# Antibody Fv variants against D-alanyl carrier protein

The target is D-alanyl carrier protein from Bacillota.

Target sequence: MLKMEEKILDLLEEICEDDIIREERDMDLFEEDILDSLGFAELLTRIEEETGVIISPSEVVRDDINTVNKILELVKSKKQG

Starting Fv, numbered sequentially along each chain: VH: QVQLQESGPGLVKPSETLSLTCTVSGFSLSTIYPHWVRQAPGKGLEWLGVIFKRGTTFYNTPFTSRLTISVDTSKNQFSLKLSSVTAADTAVYYCAREFLAGLDHWGQGTLVTVSS VL: EIVLTQSPDFQSVTPKEKVTITCRASQSVGNDLHWYQQKPDQSPKLLIKHASVLESGIPSRFSGSGSGTDFTLTINSLEAEDAATYYCQQDYSDPDTFGQGTKLEIK

Predicted complex (target, then binder):
Amino acid sequence: MLKMEEKILDLLEEICEDDIIREERDMDLFEEDILDSLGFAELLTRIEEETGVIISPSEVVRDDINTVNKILELVKSKKQG
Amino acid sequence: QVQLQESGPGLVKPSETLSLTCTVSGFSLSTIYPHWVRQAPGKGLEWLGVIFKRGTTFYNTPFTSRLTISVDTSKNQFSLKLSSVTAADTAVYYCAREFLAGLDHWGQGTLVTVSS
Amino acid sequence: EIVLTQSPDFQSVTPKEKVTITCRASQSVGNDLHWYQQKPDQSPKLLIKHASVLESGIPSRFSGSGSGTDFTLTINSLEAEDAATYYCQQDYSDPDTFGQGTKLEIK
């Protein structure tokens, strides 16, 4: 799990092109223009490729995945279920 | 073509440091997670460790005090140092990459024998 | 540390038959279970990632299934070139671990 979290952080840093995501884990990524709709779609694709977790855009609302910590918890919960 | 190649001495004396280098080509080290795995003669695979892009390492428990994995991105190389070796460290040593999931490419392996 | 126990340790098989190898984890690993093939005097080769996703270039006769603690590698119609040792590996929890291996030989 610690290695998976580090991979998701690496992925977020890559897609957002900003390492602030490692420090500000509860910052709203969409309100701060760190992540947009295209970046989020890429994130979901990369999460599936790297972790095997499938997150359908239709199964989540923005408030469920708008911070680094929420994204981490969603992936972790899907790995366990 | 993705390639990984181990290099280093095939014979190491007890109590000395085993040192290996993996040279990669066909991809950038910055895009993957480098791993080391070993296999004693006639035995199974034993994971040694991985280094992450920010330099964080995860080592298998028996090796935490003896193992160092490092990366030199400018040379497309990553390295293994295992200190204080004994005959139990005789094995084929593999470098491997993790790109998306699993260890998708491996070097050919290099036998390292620990002997007086 | 998560222990992976494979079954059987060894199996002698006839070409064209279906072969099943199991891997059981001492605790849940979700789908973070990968399968490797190692032919004599060769490096391991990744076959299956995330329990069930076939790696590019691997023949479709190979498949994987399972989640949590019980996993299966299936070779639907064995070919002579499939004689090898097969390993499962988990990377869910630190440290990564491998199963002890399953050796397949051709009758």
């Amino acid at each position: 799990m610690l290695k998976m979290e580090e991979k998701i952080l690496d992925l977020l840093e890559e897609i957002c092109e900003d390492d602030i995501i490692r420090e500000e884990r509860d910052m709203d990524l969409f309100e701060e223009d760190i992540l947009d709709s295209l970046g989020f779609a890429e994130l979901l694709t990369r999460i599936e490729e790297e972790t095997g977790v499938i997150i359908s855009p239709s199964e989540v609302v923005r408030d469920d995945i708008n911070t680094v910590n929420k994204i981490l918890e969603l992936v972790k919960s899907k790995k366990q279920g | 073509q993705v390639q990984l190649q181990e290099s280093g001495p095939g014979l190491v004396k007890p109590s000395e440091t085993l040192s290996l280098t993996c040279t990669v080509s066909g991809f950038s080290l910055s895009t993957i997670y480098p791993h080391w795995v070993r296999q004693a003669p006639g035995k199974g695979l034993e994971w040694l460790g991985v280094i992450f892009k920010r330099g964080t390492t995860f080592y298998n428990t028996p090796f935490t005090s003896r193992l160092t994995i490092s990366v030199d991105t400018s040379k497309n190389q990553f390295s293994l140092k295992l200190s204080s070796v004994t005959a139990a460290d005789t094995a084929v040593y593999y470098c491997a990459r993790e790109f998306l999931a699993g260890l998708d490419h491996w070097g050919q392996g290099t036998l390292v024998t620990v002997s007086s | 540390e998560i222990v992976l126990t494979q079954s059987p340790d060894f199996q002698s098989v006839t070409p064209k038959e279906k072969v099943t190898i199991t891997c059981r984890a001492s605790q849940s690993v979700g789908n973070d279970l990968h399968w490797y093939q190692q032919k004599p005097d060769q490096s391991p080769k990744l076959l299956i990632k995330h329990a069930s996703v076939l790696e590019s270039g691997i023949p479709s006769r190979f498949s994987g299934s399972g989640s949590g603690t019980d996993f299966t590698l299936t070779i639907n119609s064995l070919e002579a070139e499939d004689a090898a040792t097969y390993y499962c590996q988990q990377d869910y929890s630190d440290p990564d671990t491998f199963g002890q291996g399953t050796k397949l030989e051709i009758k």

All structures and binding effects here are computational estimates, and none has been tested experimentally.

## 1. Light-chain D96->Y

D96->Y in light-chain CDR-L3 is predicted to impair binding and is dropped. The aspartate forms a salt bridge with target K3, whereas tyrosine only rests against that lysine. Aromatic contact apparently cannot replace the charge pairing.

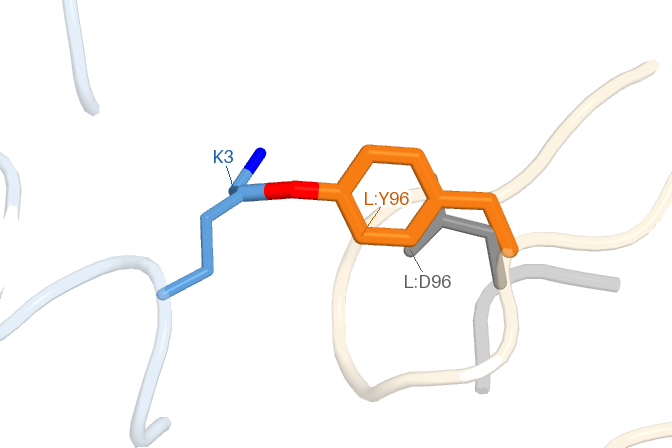
Light-chain D96->Y beside target K3, with the old side chain gray, the new one orange and target residues blue. These views use one predicted model apiece and draw its polar contacts as dashes; the text follows the consensus of the predictions, so the two can differ.

## 2. Light-chain Y92->W

With Y92->W in CDR-L3, computed binding is about the same, so tyrosine stays. Either residue touches target M1 and makes a backbone-to-backbone hydrogen bond with it. The larger ring also reaches target K79 and Q80, but light-chain D32 loses its close fit against K79.

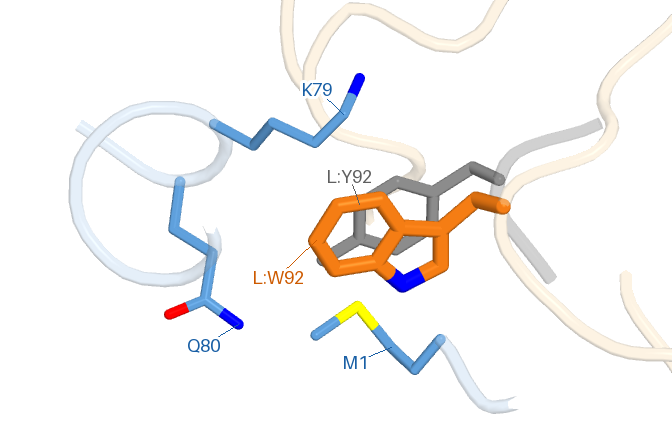
Light-chain Y92->W with target M1, K79 and Q80.

## 3. Light-chain N31->E + D32->W

The CDR-L1 pair N31->E + D32->W ranks lower and is discarded. Target K79 loses its hydrogen bond from light-chain N31 and its salt bridge with D32. The glutamate finds no steady partner, while tryptophan lies against target M4, T51 and K79. This step alone cannot divide the blame.

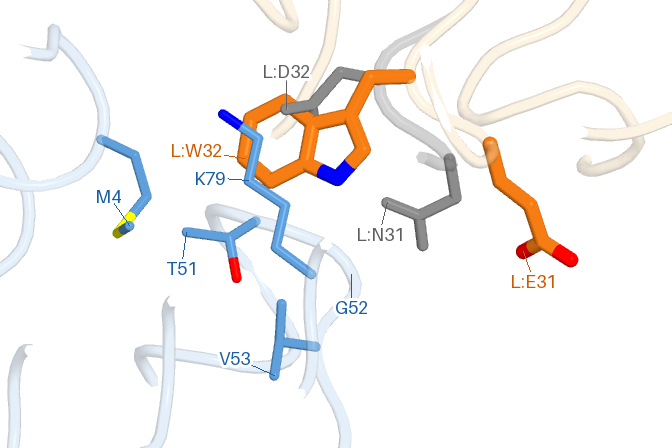
Light-chain N31->E + D32->W near target M4, T51 and K79.

## 4. Light-chain D32->W

On its own, D32->W gives a predicted loss and is not kept. Tryptophan trades the salt bridge to target K79 for contact with M4 and T51, and light-chain N31 also loses its hydrogen bond to K79. The bulky ring probably disrupts this polar cluster, which could account for the previous result too.

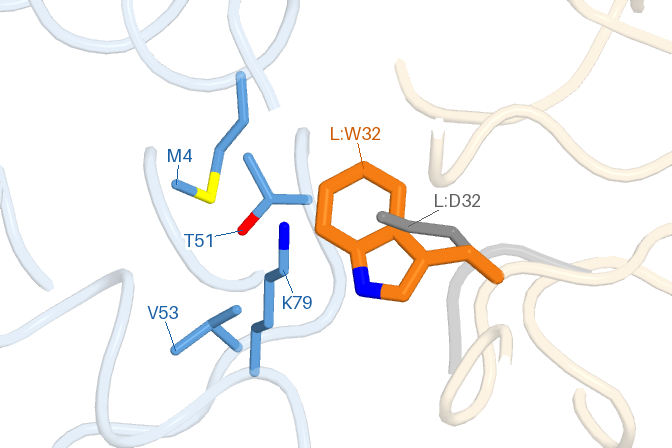
Light-chain D32->W with target M4, T51, V53 and K79.

## 5. Light-chain D91->Q

D91->Q in CDR-L3 leaves the ranking essentially unchanged and is not adopted. Aspartate only grazes target K3 and K7, and glutamine makes no lasting contact, so this charge seems to contribute little. The backbone hydrogen bond between light-chain Y92 and target M1 also disappears without evident cost.

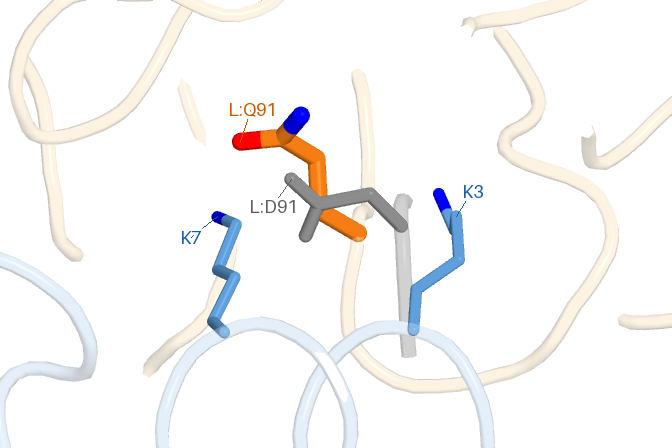
Light-chain D91->Q near target K3 and K7.

## 6. Light-chain Y92->F

Y92->F ranks about level with the current lead, which stays. Phenylalanine preserves the contact and backbone hydrogen bond with target M1 and also touches K79. The tyrosine hydroxyl looks dispensable, as all the aromatic residues tried here perform similarly.

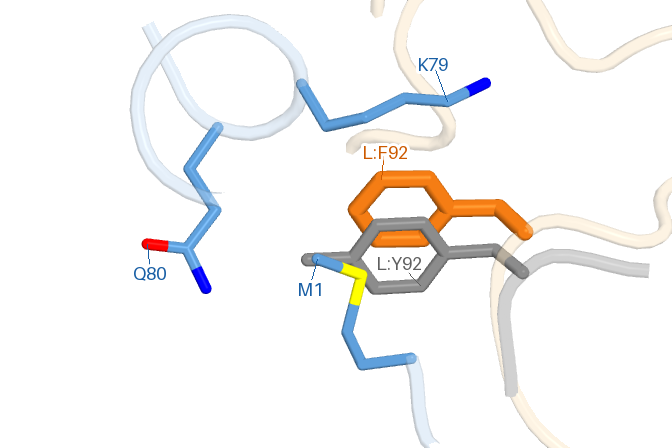
Light-chain Y92->F beside target M1, K79 and Q80.

## 7. Light-chain D32->T

Computed binding holds steady with D32->T, and aspartate is retained. A hydrogen bond to target K79 replaces the salt bridge, while light-chain N31 loses its own bond to that lysine. Set beside tryptophan, this suggests that a compact polar group matters more here than a negative charge.

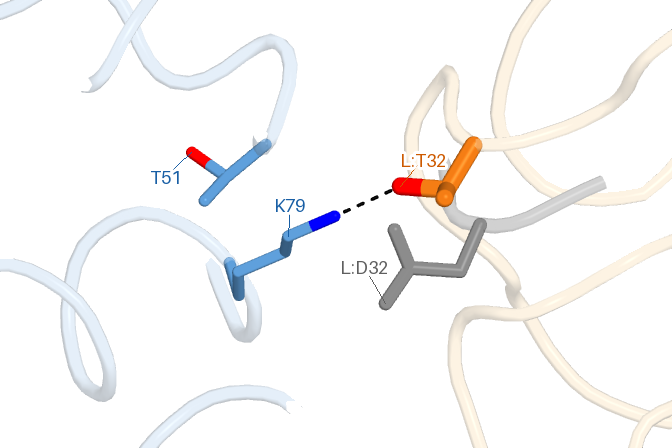
Light-chain D32->T with target T51 and K79.

## 8. Light-chain N31->G

N31->G in CDR-L1 is predicted to be roughly neutral, leaving the current lead in place. Removing the side chain removes its hydrogen bond to target K79. That bond appears expendable, perhaps because light-chain D32 still pairs with the lysine.

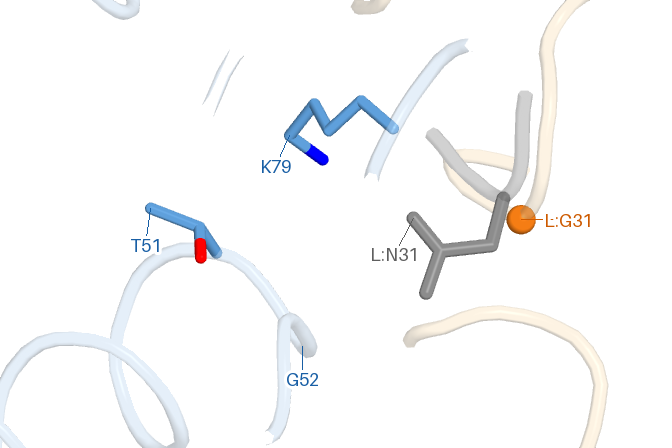
Light-chain N31->G near target T51, G52 and K79.

## 9. Heavy-chain F52->E

F52->E in CDR-H2 brings a large predicted loss and is rejected. Phenylalanine lies across K3, E6 and K7 on a target helix. Glutamate touches only E6, placing like charges together. Heavy-chain F58 and L100 also lose contact with target K3 and E49, respectively. Repulsion and lost nonpolar contact probably both contribute.

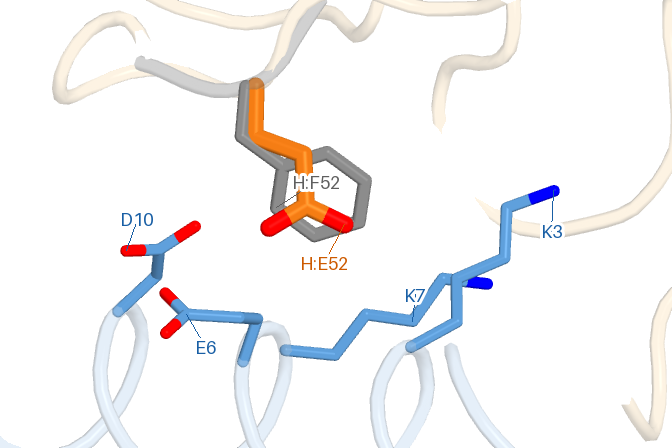
Heavy-chain F52->E with target K3, E6, K7 and D10.

## 10. Heavy-chain R54->A

The ranking hardly moves with R54->A in CDR-H2, so arginine remains. It forms salt bridges with target E13 and D19 but also presses against the positive R22, whereas alanine only skims the surface. Relief of that repulsion may offset the lost bridges, as may new hydrogen bonds from heavy-chain K53 and T56 to target D10 and E6.

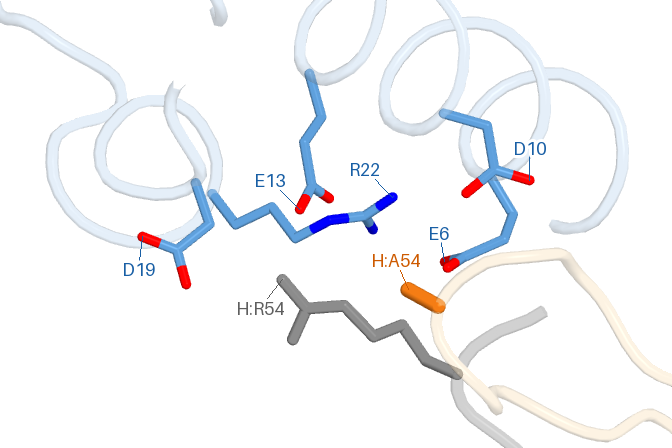
Heavy-chain R54->A near target E13, D19 and R22.

## 11. Light-chain H50->V

Computed binding goes down with H50->V in CDR-L2, and the mutation is dropped. Histidine sits against target E50, T51 and G52, where a helix gives way to a loop. Valine makes no steady contact, probably because it is too short to reach.

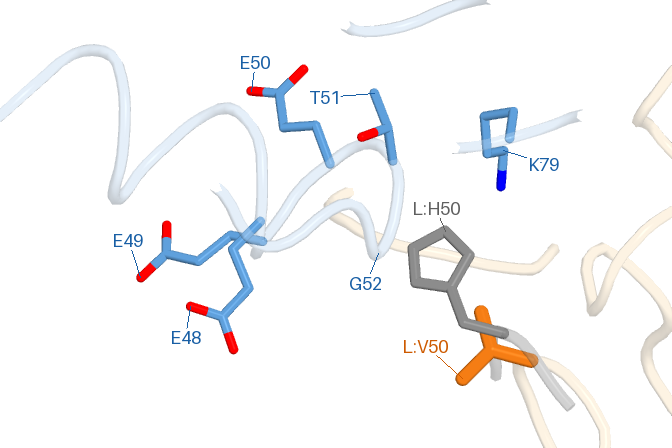
Light-chain H50->V beside target E50, T51 and G52.

## 12. Heavy-chain F52->L + E98->K

F52->L + E98->K, in CDR-H2 and CDR-H3, ranks far lower and is discarded. The variant cannot be placed reliably on the target, so its contacts are unknown. In the current lead, heavy-chain F52 covers target K3, E6 and K7, and heavy-chain E98 forms a salt bridge with K7. Charge reversal beside that lysine is a plausible cause, but neither mutation is isolated.

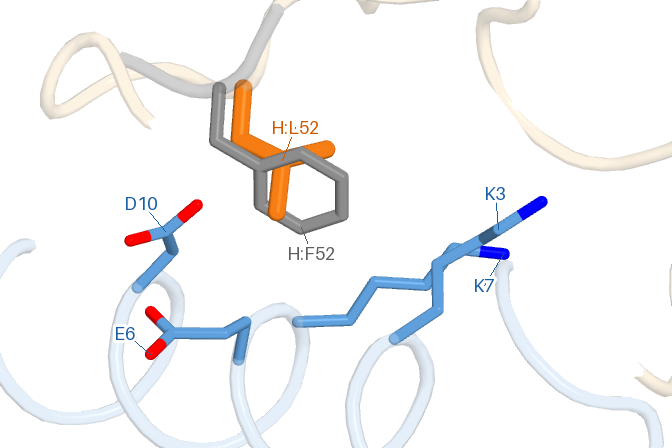
Heavy-chain F52->L with target K3, E6, K7 and D10.

## 13. Heavy-chain L100->R

L100->R in CDR-H3 is predicted to improve binding, and this variant becomes the current lead. Leucine merely touches target E49. Arginine forms a salt bridge with it and also lies along target R46 and E50. Its reach and charge seem to suit this acidic stretch of helix enough to outweigh the nearby positive R46.

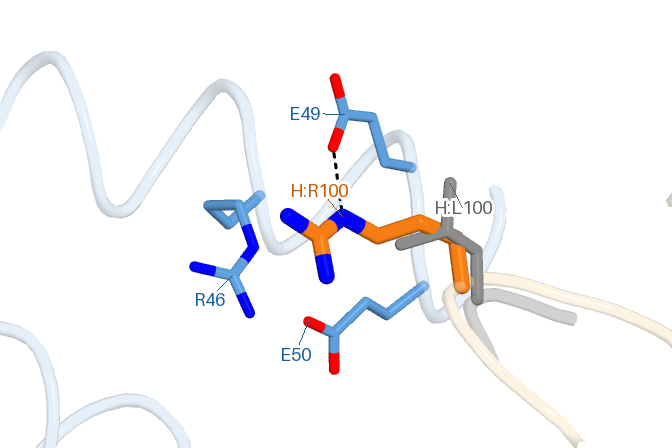
Heavy-chain L100->R beside target R46, E49 and E50.

## 14. Light-chain G30->S

G30->S in CDR-L1 gives a predicted gain and is carried forward. Glycine scarcely reaches target K79, while serine fits against it and hydrogen-bonds to its backbone. Light-chain H50 also regains contact with target E50, lost in the previous step. The hydroxyl likely helps by adding an anchor without much bulk.

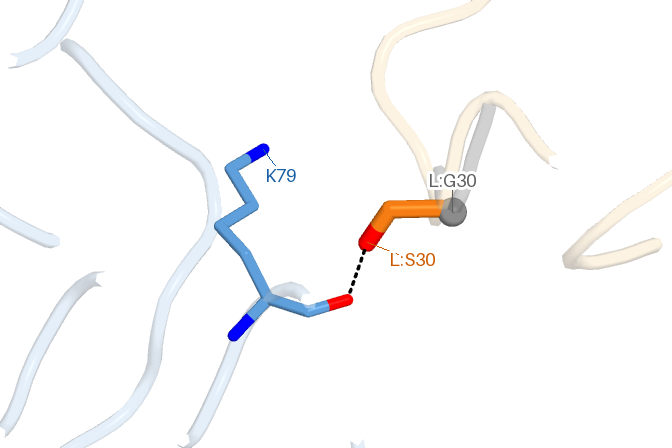
Light-chain G30->S with target K79.

## 15. Heavy-chain R54->H + light-chain H50->Y

Heavy-chain R54->H + light-chain H50->Y ranks lower than the current lead and is set aside. The new histidine exchanges salt bridges with target E13 and D19 for hydrogen bonds to E13 and R22. Tyrosine hydrogen-bonds to the target backbone from E49 to G52, but light-chain N31 loses its bond to target G52, and light-chain S30 no longer fits closely against K79. Either mutation could be responsible, though the neutral R54->A result points tentatively to the tyrosine.

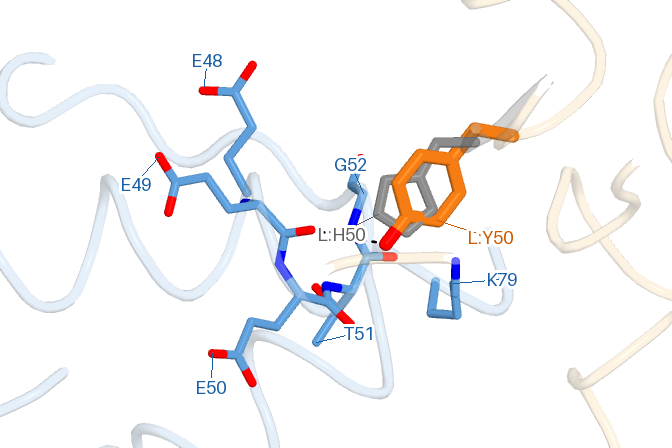
Light-chain H50->Y near target E48 through G52 and K79.

## 16. Light-chain D94->Y

D94->Y in CDR-L3 is predicted to impair binding, so aspartate stays. In the current lead it forms a salt bridge with target K3. Tyrosine instead touches K3 and M1, with a backbone hydrogen bond to M1, and the antibody shifts on the target. Some heavy-chain contacts form, but heavy-chain Y33 and R54 lose their bonds to target D10 and D19. The charge pair may help hold the overall orientation.

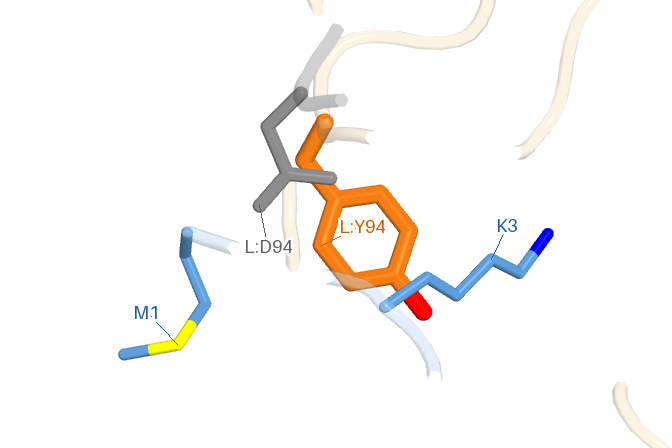
Light-chain D94->Y with target M1 and K3, the old binder overlaid on the new pose.

## 17. Heavy-chain L29->V + F52->M

Computed binding goes up with L29->V + F52->M, and both join the current lead. Position 29 in CDR-H1 has no steady target contact before or after. Methionine covers target K3, E6 and K7 as phenylalanine does, while heavy-chain T56 gains a hydrogen bond to E6 and heavy-chain F58 reaches target L2. A flexible side chain may let CDR-H2 settle closer, but an indirect effect of the valine cannot be excluded.

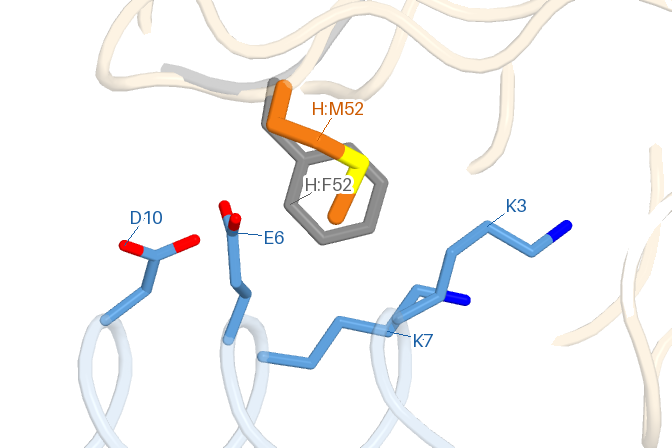
Heavy-chain F52->M beside target K3, E6, K7 and D10.

## 18. Light-chain D32->S

D32->S makes little difference to computed binding and is not kept. Like threonine, serine replaces the salt bridge to target K79 with a hydrogen bond. Light-chain H50 gains bonds to the target backbone at E49 and G52 but no longer rests against E50. A small polar residue again seems sufficient.

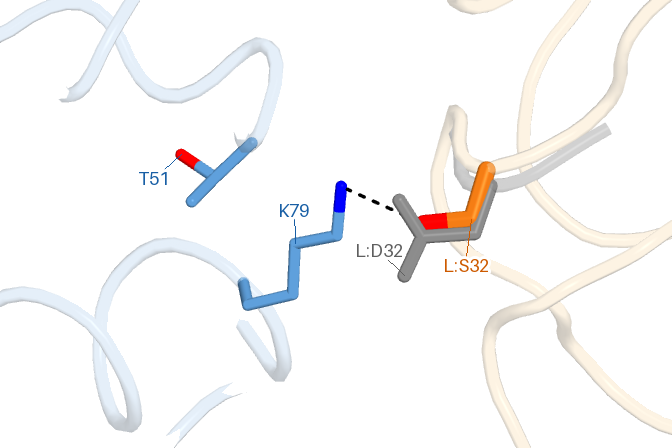
Light-chain D32->S with target T51 and K79.

## The final design and what the target favors

The best design carries heavy-chain L29->V + F52->M + L100->R and light-chain G30->S. It ranks far higher than the start, and its interface is predicted with confidence.

Final Fv: VH: QVQLQESGPGLVKPSETLSLTCTVSGFSVSTIYPHWVRQAPGKGLEWLGVIMKRGTTFYNTPFTSRLTISVDTSKNQFSLKLSSVTAADTAVYYCAREFRAGLDHWGQGTLVTVSS VL: EIVLTQSPDFQSVTPKEKVTITCRASQSVSNDLHWYQQKPDQSPKLLIKHASVLESGIPSRFSGSGSGTDFTLTINSLEAEDAATYYCQQDYSDPDTFGQGTKLEIK

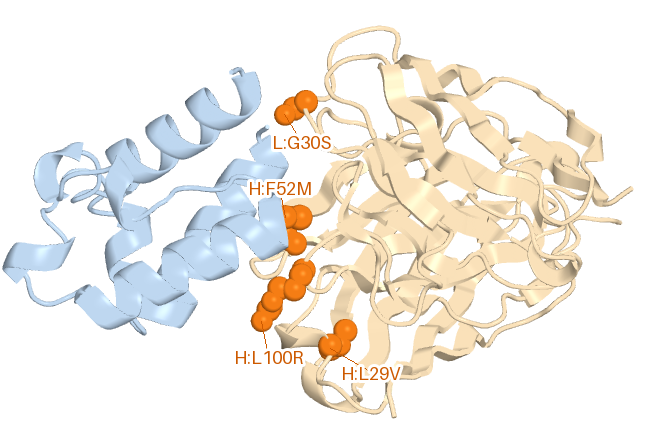
The final complex, with the target pale blue, the binder pale orange and side chains that differ from the start as orange spheres.

The predictions favor acidic partners for the target's N-terminal lysines: light-chain D94 and D96 for K3 and, on less direct evidence, heavy-chain E98 for K7. Along the same helix, they favor a sizable nonpolar residue at heavy-chain 52, such as methionine or phenylalanine. Heavy-chain Y33, T56 and F58 add contacts nearby but are not varied here. Facing target E49 and E50, heavy-chain 100 does better with a long, positive side chain.

Around target K79, the models prefer small polar residues: serine at light-chain 30, and aspartate, threonine or serine at 32. Histidine remains the best-supported choice at light-chain 50. Light-chain 31, 91 and 92 and heavy-chain 54 each tolerate some substitution.

The changes to avoid, by these predictions, are a negative charge at heavy-chain 52, tyrosine in place of the aspartates paired with target K3, a bulky ring at light-chain 32, and a residue at light-chain 50 too short to reach the target.